Biochemist: Which surface does this nanobody cover on its target, a PepSY domain-containing protein from Halalkalibacter?

The target is: MSIGIWLQNKKGPQNITPETALKKVKKAMQPTHHISGSWIHMVPETVTRQSIDYHVYRGGISTATDTGTVQYEFLVATNSGTIIELKPL

The starting binder is: QVQLQESGGGLVQPGGSLRLSCAASGSTVSGDPVGWYRQAPGKQREPVAISFVDSGASYAEPVKGRFTISRDNAQNKVYLQMNSLKPEDTAVYYCWLADPEGFLASWGQGTQVTVSS

Predicted starting complex, target first:
Amino acid sequence: MSIGIWLQNKKGPQNITPETALKKVKKAMQPTHHISGSWIHMVPETVTRQSIDYHVYRGGISTATDTGTVQYEFLVATNSGTIIELKPL
Amino acid sequence: QVQLQESGGGLVQPGGSLRLSCAASGSTVSGDPVGWYRQAPGKQREPVAISFVDSGASYAEPVKGRFTISRDNAQNKVYLQMNSLKPEDTAVYYCWLADPEGFLASWGQGTQVTVSS
């Protein structure tokens, strides 16, 4: 059963679901933003940042402010839900 | 499930206008965010416009004041009016909409817009 320990500790390249990834983005933003809407694209894509390729989900978060709405686009890693990029439109 | 068909692309001179349309089936555009992305050759997809029913529309900075997103709920279509077109607007334009309950979005097939003299 020692092989089982290796498999348990080694995270494969398997993607988390788009739903799980969106939840992680919202959780990261919730302490500092009032989220009023969100979406995430189901089909992952590859982007390159600083010569590193990331497999990402692309999506967005709508936030409410005192003066209106700010829309953000995000890229999150498909293997972890780590935010690679988050920028306002 | 959701099927999207973009149309209205083509070749246009700088300063011209095009109206893209996106027909949706299998879902409705009346309650979901809808939007447009574009992808130029050799570049990543980038956002163009997004519309939420209750929050109105937002636009990427390069297209503000020139592009307008709109919906026709009766025909279940989304439009992108593109005015004052520039060579840097050359791209494949994709509509998208999120499903009404899951916030999961899918891409359309895309329509080519080429702005060149």

Structural biologist: Mainly a face of beta strands, including target Trp39, His41, Gln71 and Glu73. The structures and binding outcomes here are all computed, not measured. Numbering is sequential along each chain, and every replacement is in the binder.

Biochemist: The first step puts tryptophan in place of Tyr59, which grazes target Leu89, and threonine in place of Ala105, which grazes target His41 and Met42. Does that raise, lower or preserve predicted binding?

Structural biologist: It lowers it, so the start remains our working design. The variant cannot be placed reliably, and neither replacement can be singled out.

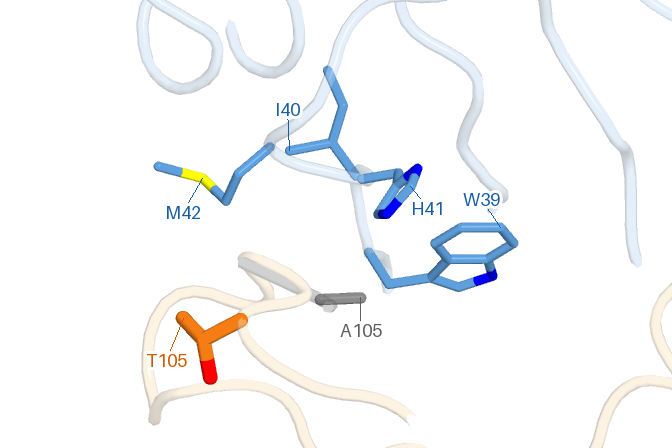
Threonine (orange) in place of Ala105 (gray), with target His41 and Met42 in blue. Each close-up shows one of several predicted models, with close polar atoms joined by dashes; the text follows the consensus of the predictions, so the two can differ.

Biochemist: Is binding expected to hold, rise or fall with tryptophan in place of Phe52, which rests on target Gly37, Trp39, Ser62 and Gln71?

Structural biologist: It is expected to fall. No dependable arrangement emerges; perhaps the larger ring fits poorly between CDR2 and these strands.

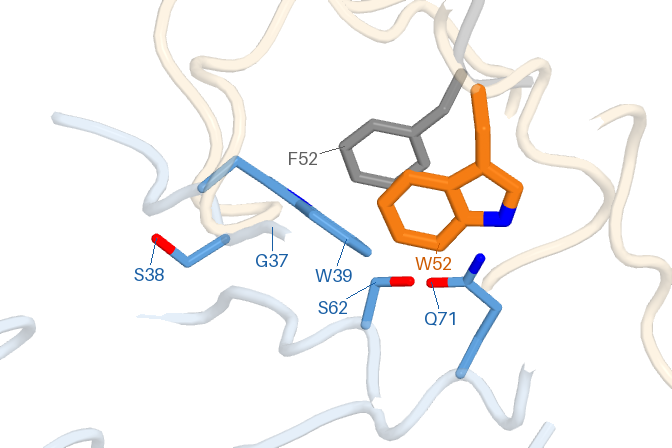
Tryptophan in place of Phe52, overlaid on the earlier pose, with target Gly37, Trp39, Ser62 and Gln71.

Biochemist: In CDR3, Phe103 skims target Leu22 and Ile40, and Leu104 lies against that isoleucine. Does isoleucine in place of Phe103, with arginine in place of Leu104, strengthen the modelled hold?

Structural biologist: No, it weakens, and the complex becomes uncertain. A charge beside a hydrophobic residue may be costly, but so may losing the ring.

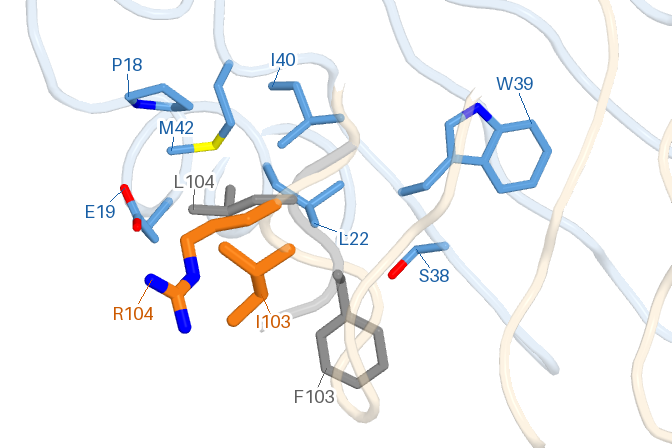
Isoleucine and arginine in place of Phe103 and Leu104, with target Leu22 and Ile40.

Biochemist: Consider alanine in place of Ser55 and isoleucine in place of Tyr59. These CDR2 residues brush target Thr69 and Leu89, respectively. What happens?

Structural biologist: Predicted binding increases, and both enter the working design. Ala55 makes a backbone hydrogen bond with target Thr69, while Ile59 stays peripheral. Binder Phe52 gains target Ser38, and binder Ser58 hydrogen-bonds to target Gln71. Either replacement could be responsible.

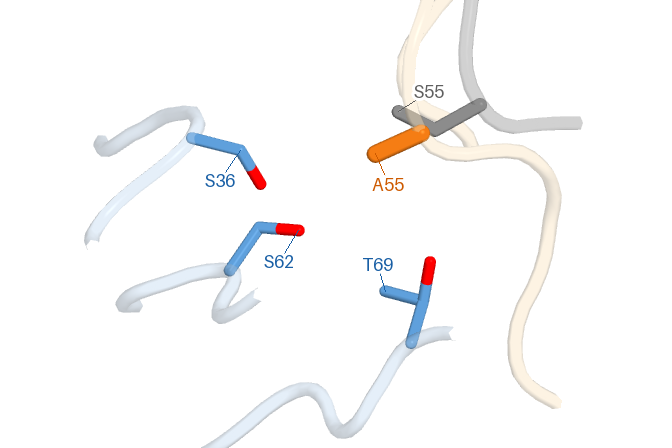
Alanine in place of Ser55, with target Ser36, Ser62 and Thr69.

Biochemist: Should I expect a boost from glycine in place of Ser58, which both packs against and bonds to target Gln71?

Structural biologist: Yes, a boost is predicted, and glycine stays. It only skims target Gln71 and Leu89, and binder Ile50 loses its packing against that glutamine. Contacts don't explain the gain; backbone freedom might.

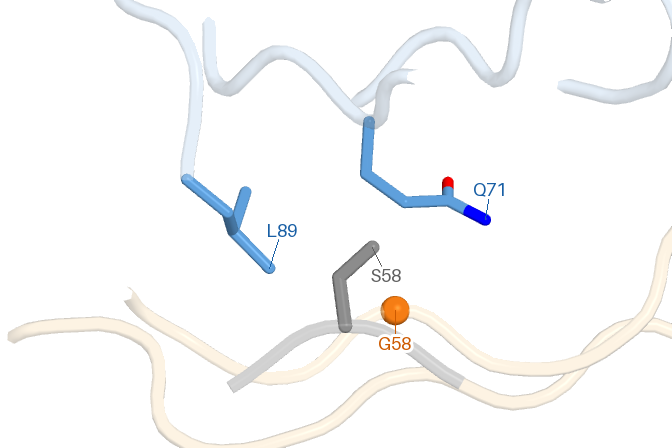
Glycine in place of Ser58, with target Gln71 and Leu89.

Biochemist: Tell me plainly whether tyrosine in place of that lightly engaged Gly58 helps or harms.

Structural biologist: It greatly harms predicted binding. Tyrosine lies against target Leu89 and the binder shifts, gaining CDR3 contacts but losing others, including binder Tyr37 against target Trp39. The ring probably needs too much room.

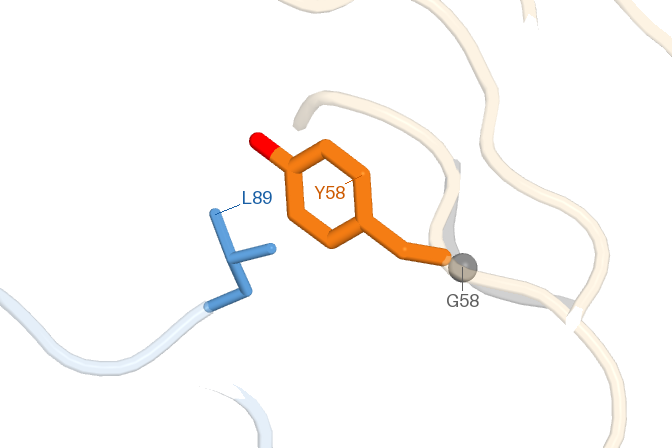
Tyrosine in place of Gly58, with target Leu89 and the old binder overlaid on the new pose.

Biochemist: Phe52 now covers target Gly37, Ser38, Ser62 and Gln71, and binder Gly56 just reaches that glutamine. Does isoleucine in place of Phe52, with glutamate in place of Gly56, raise, lower or preserve predicted binding?

Structural biologist: It lowers it. Ile52 meets target Trp39 and Ser62, and Glu56 makes a backbone hydrogen bond with target Gln71, but CDR3 loses contacts with target Ile40. A flat ring may suit position 52 better, though the effects are entangled.

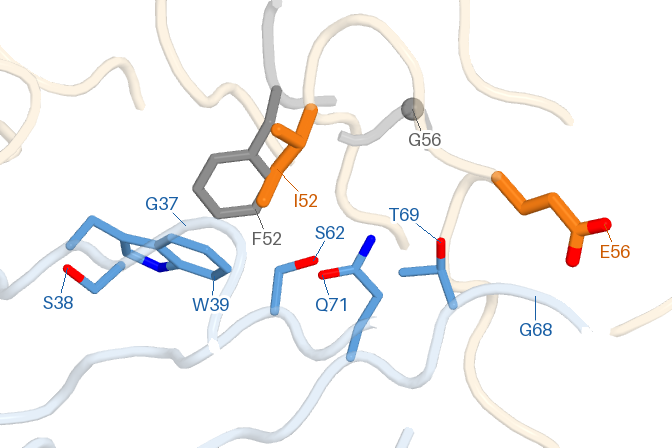
Isoleucine and glutamate in place of Phe52 and Gly56, with target Trp39, Ser62 and Gln71.

Biochemist: Phe103 sits against target Glu19, Ile40 and Met42. With leucine in its place, is the design expected to keep, gain or lose binding?

Structural biologist: It is expected to lose some. Leucine retains target Glu19 and Met42 but not Ile40, suggesting the ring spans this patch better.

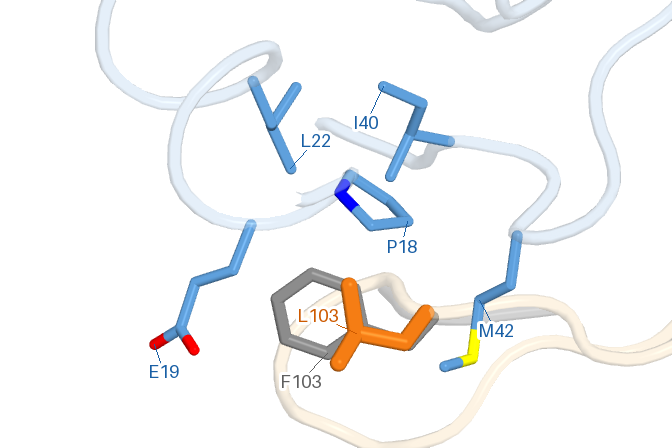
Leucine in place of Phe103, with target Glu19, Ile40 and Met42.

Biochemist: Leu104 contacts target Trp39 and His41, and pairs backbone to backbone with target Ile40 and Met42. Does proline in its place strengthen the hold?

Structural biologist: No, predicted binding gets much weaker, with no trustworthy placement. Proline lacks an amide hydrogen and constrains the backbone, so it probably breaks that strand-like pairing.

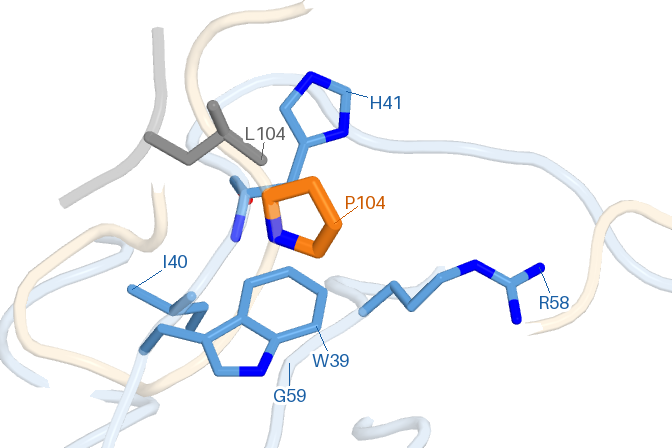
Proline in place of Leu104, overlaid on the earlier pose, with target Trp39, Ile40 and His41.

Biochemist: What happens with glutamine in place of Ala105, a CDR3 residue now grazing target His41 and Val43?

Structural biologist: Computed binding increases, and glutamine joins the working design. It packs against target Met42, plausibly through its longer reach. Binder Pro33 also settles against target Trp39, and binder Ile50 gains packing and a backbone hydrogen bond with target Gln71.

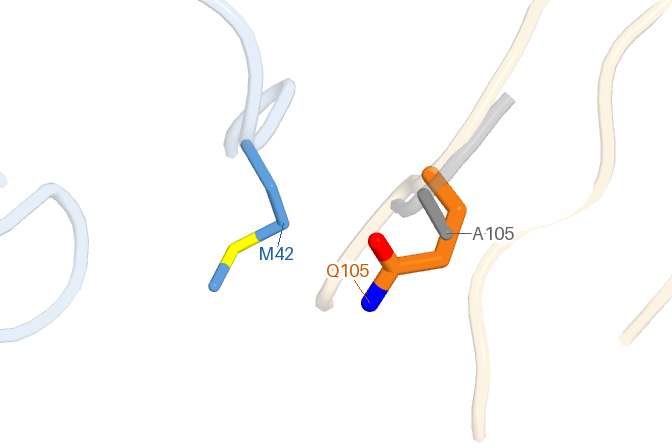
Glutamine in place of Ala105, with target Met42.

Biochemist: Ala55 bonds through the backbone with target Thr69, while Gly58 skims target Gln71 and Leu89. Should I expect a boost from serine in place of each?

Structural biologist: No, expect a decline. Ser55 makes only glancing contacts. Ser58 hydrogen-bonds to target Gln71, but binder Ile50 loses its bond there, and binder Gln105 leaves target Met42. One hydrogen bond may come at another's expense.

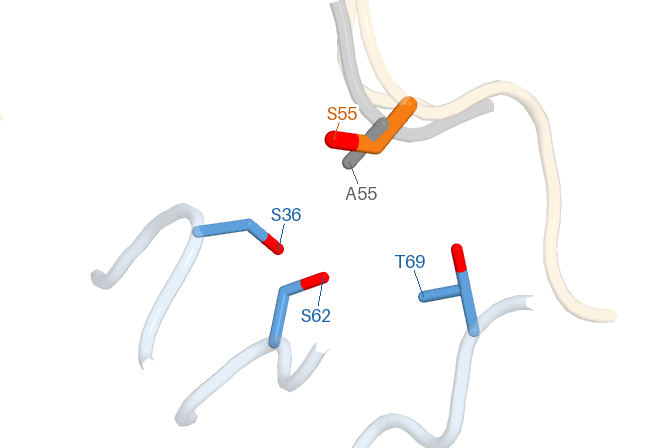
Serine in place of Ala55, with target Ser36, Ser62 and Thr69.

Biochemist: Does serine in place of Ala55 alone, beside target Thr69, help or harm?

Structural biologist: Neither, really, in the prediction, so alanine stays. Serine keeps the backbone bond and adds a hydrogen bond to target Ser36. That points to Ser58, alone or in combination, as the previous step's problem.

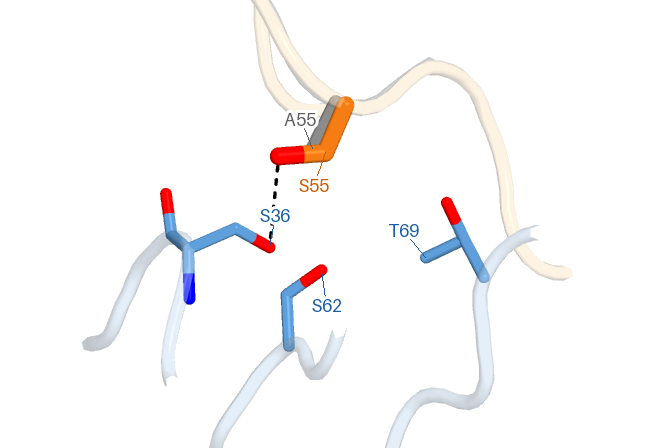
Serine in place of Ala55, with target Ser36, Ser62 and Thr69.

Biochemist: Does leucine in place of Gln105, which rests on target Met42, raise, lower or preserve predicted binding?

Structural biologist: It lowers it sharply. Leucine still meets target Met42 and adds a backbone hydrogen bond with target His41, while binder Ile50 loses its bond to target Gln71. Those changes hardly explain so large a drop.

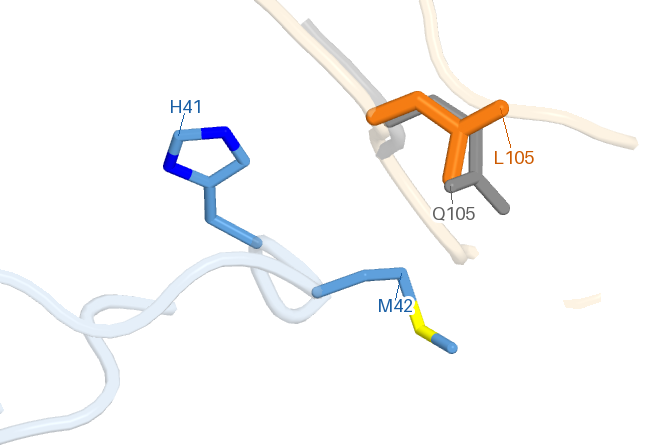
Leucine in place of Gln105, with target His41 and Met42.

Biochemist: Ile59 scarcely reaches target Leu89. With arginine in its place, is binding expected to hold, rise or fall?

Structural biologist: It is expected to fall steeply. Arginine is just as peripheral, but binder Ile50 loses its bond to target Gln71, and binder Gln105 its packing against target Met42. The effect may be indirect, through the shape of CDR2.

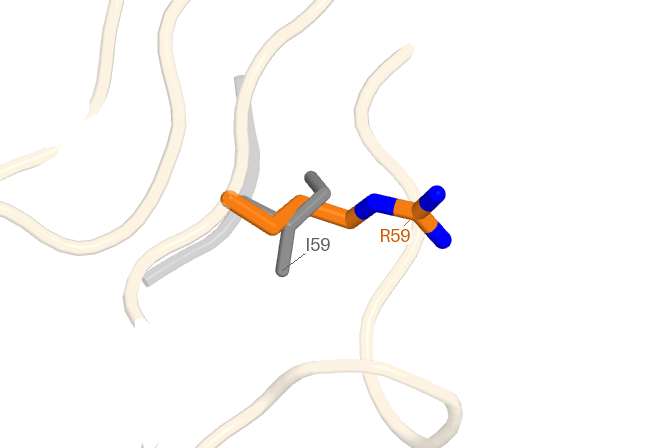
Arginine in place of Ile59, with no target residue near enough to draw.

Biochemist: In CDR1, Pro33 lies against target Trp39. Does valine in its place strengthen the hold?

Structural biologist: No, modelled binding is far weaker, and the binder's position is unresolved. Proline's rigid ring may both shape the loop and fit against the indole.

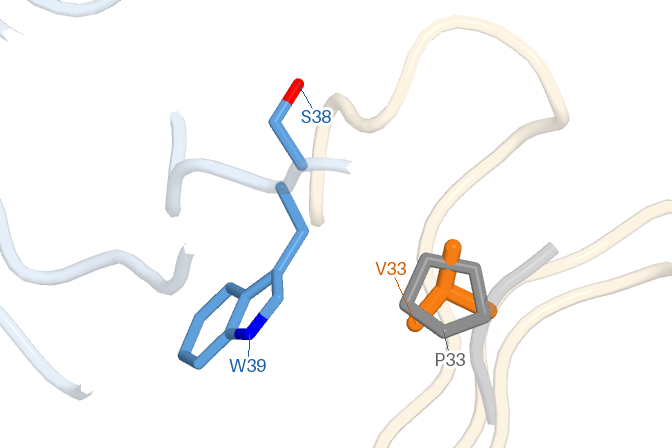
Valine in place of Pro33, with target Ser38 and Trp39.

Biochemist: What happens with phenylalanine in place of Gly56, which brushes target Gln71?

Structural biologist: Predicted binding decreases. Phenylalanine only grazes target Thr69 and Gln71, and binder Ala55 loses its backbone bond. The loop may need glycine's flexibility.

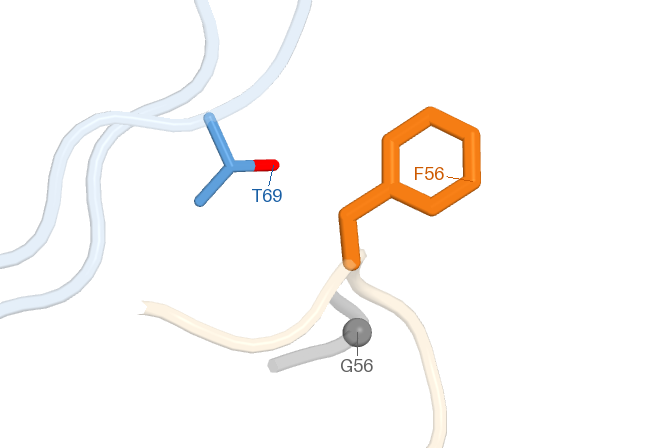
Phenylalanine in place of Gly56, with target Thr69.

Biochemist: Gly58 skims target Gln71 and Leu89, and Trp96 in CDR3 presses on target Trp39. Should I expect a boost from serine in place of Gly58 plus isoleucine in place of Trp96?

Structural biologist: No, expect a large decline, with no reliable complex to inspect. Losing aromatic packing is a plausible cause, but Ser58 is already suspect.

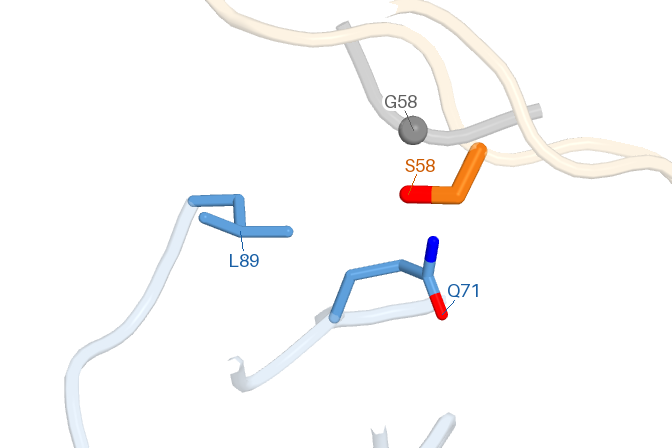
Serine in place of Gly58, with target Gln71 and Leu89.

Biochemist: Which design comes out best?

Structural biologist: The one carrying Ala55, Gly58, Ile59 and Gln105. It is predicted to bind far better than the start, with moderate confidence in its interface.

Its sequence is: QVQLQESGGGLVQPGGSLRLSCAASGSTVSGDPVGWYRQAPGKQREPVAISFVDAGAGIAEPVKGRFTISRDNAQNKVYLQMNSLKPEDTAVYYCWLADPEGFLQSWGQGTQVTVSS

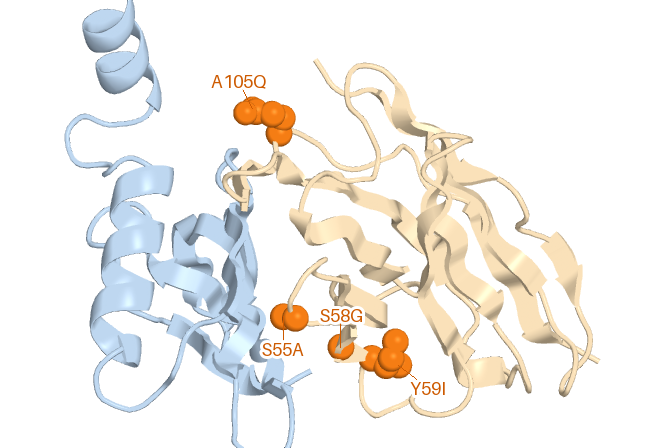
The final complex, with the target pale blue, the binder pale orange and the changed side chains as orange spheres.

Biochemist: So what does this target want from a binder?

Structural biologist: The predictions favor surrounding target Trp39 with rings and hydrophobic side chains: binder Pro33, Tyr37, Ile50, Trp96 and Leu104. They favor backbone pairing from binder Gly102 and Leu104 to the stretch holding target Ile40 and Met42, flanked by binder Phe103 and Gln105. In CDR2 they favor phenylalanine at 52, alanine or serine at 55, glycine at 56 and 58, and isoleucine over arginine at 59. The binder's framework adds hydrogen bonds, untested by replacement, from Tyr37 to target Glu73 and from Gln44 to target Thr48 and Arg49.

They disfavor proline at 104, valine at 33, leucine at 103 or 105, a larger ring at 52, and bulk at either of those CDR2 glycines.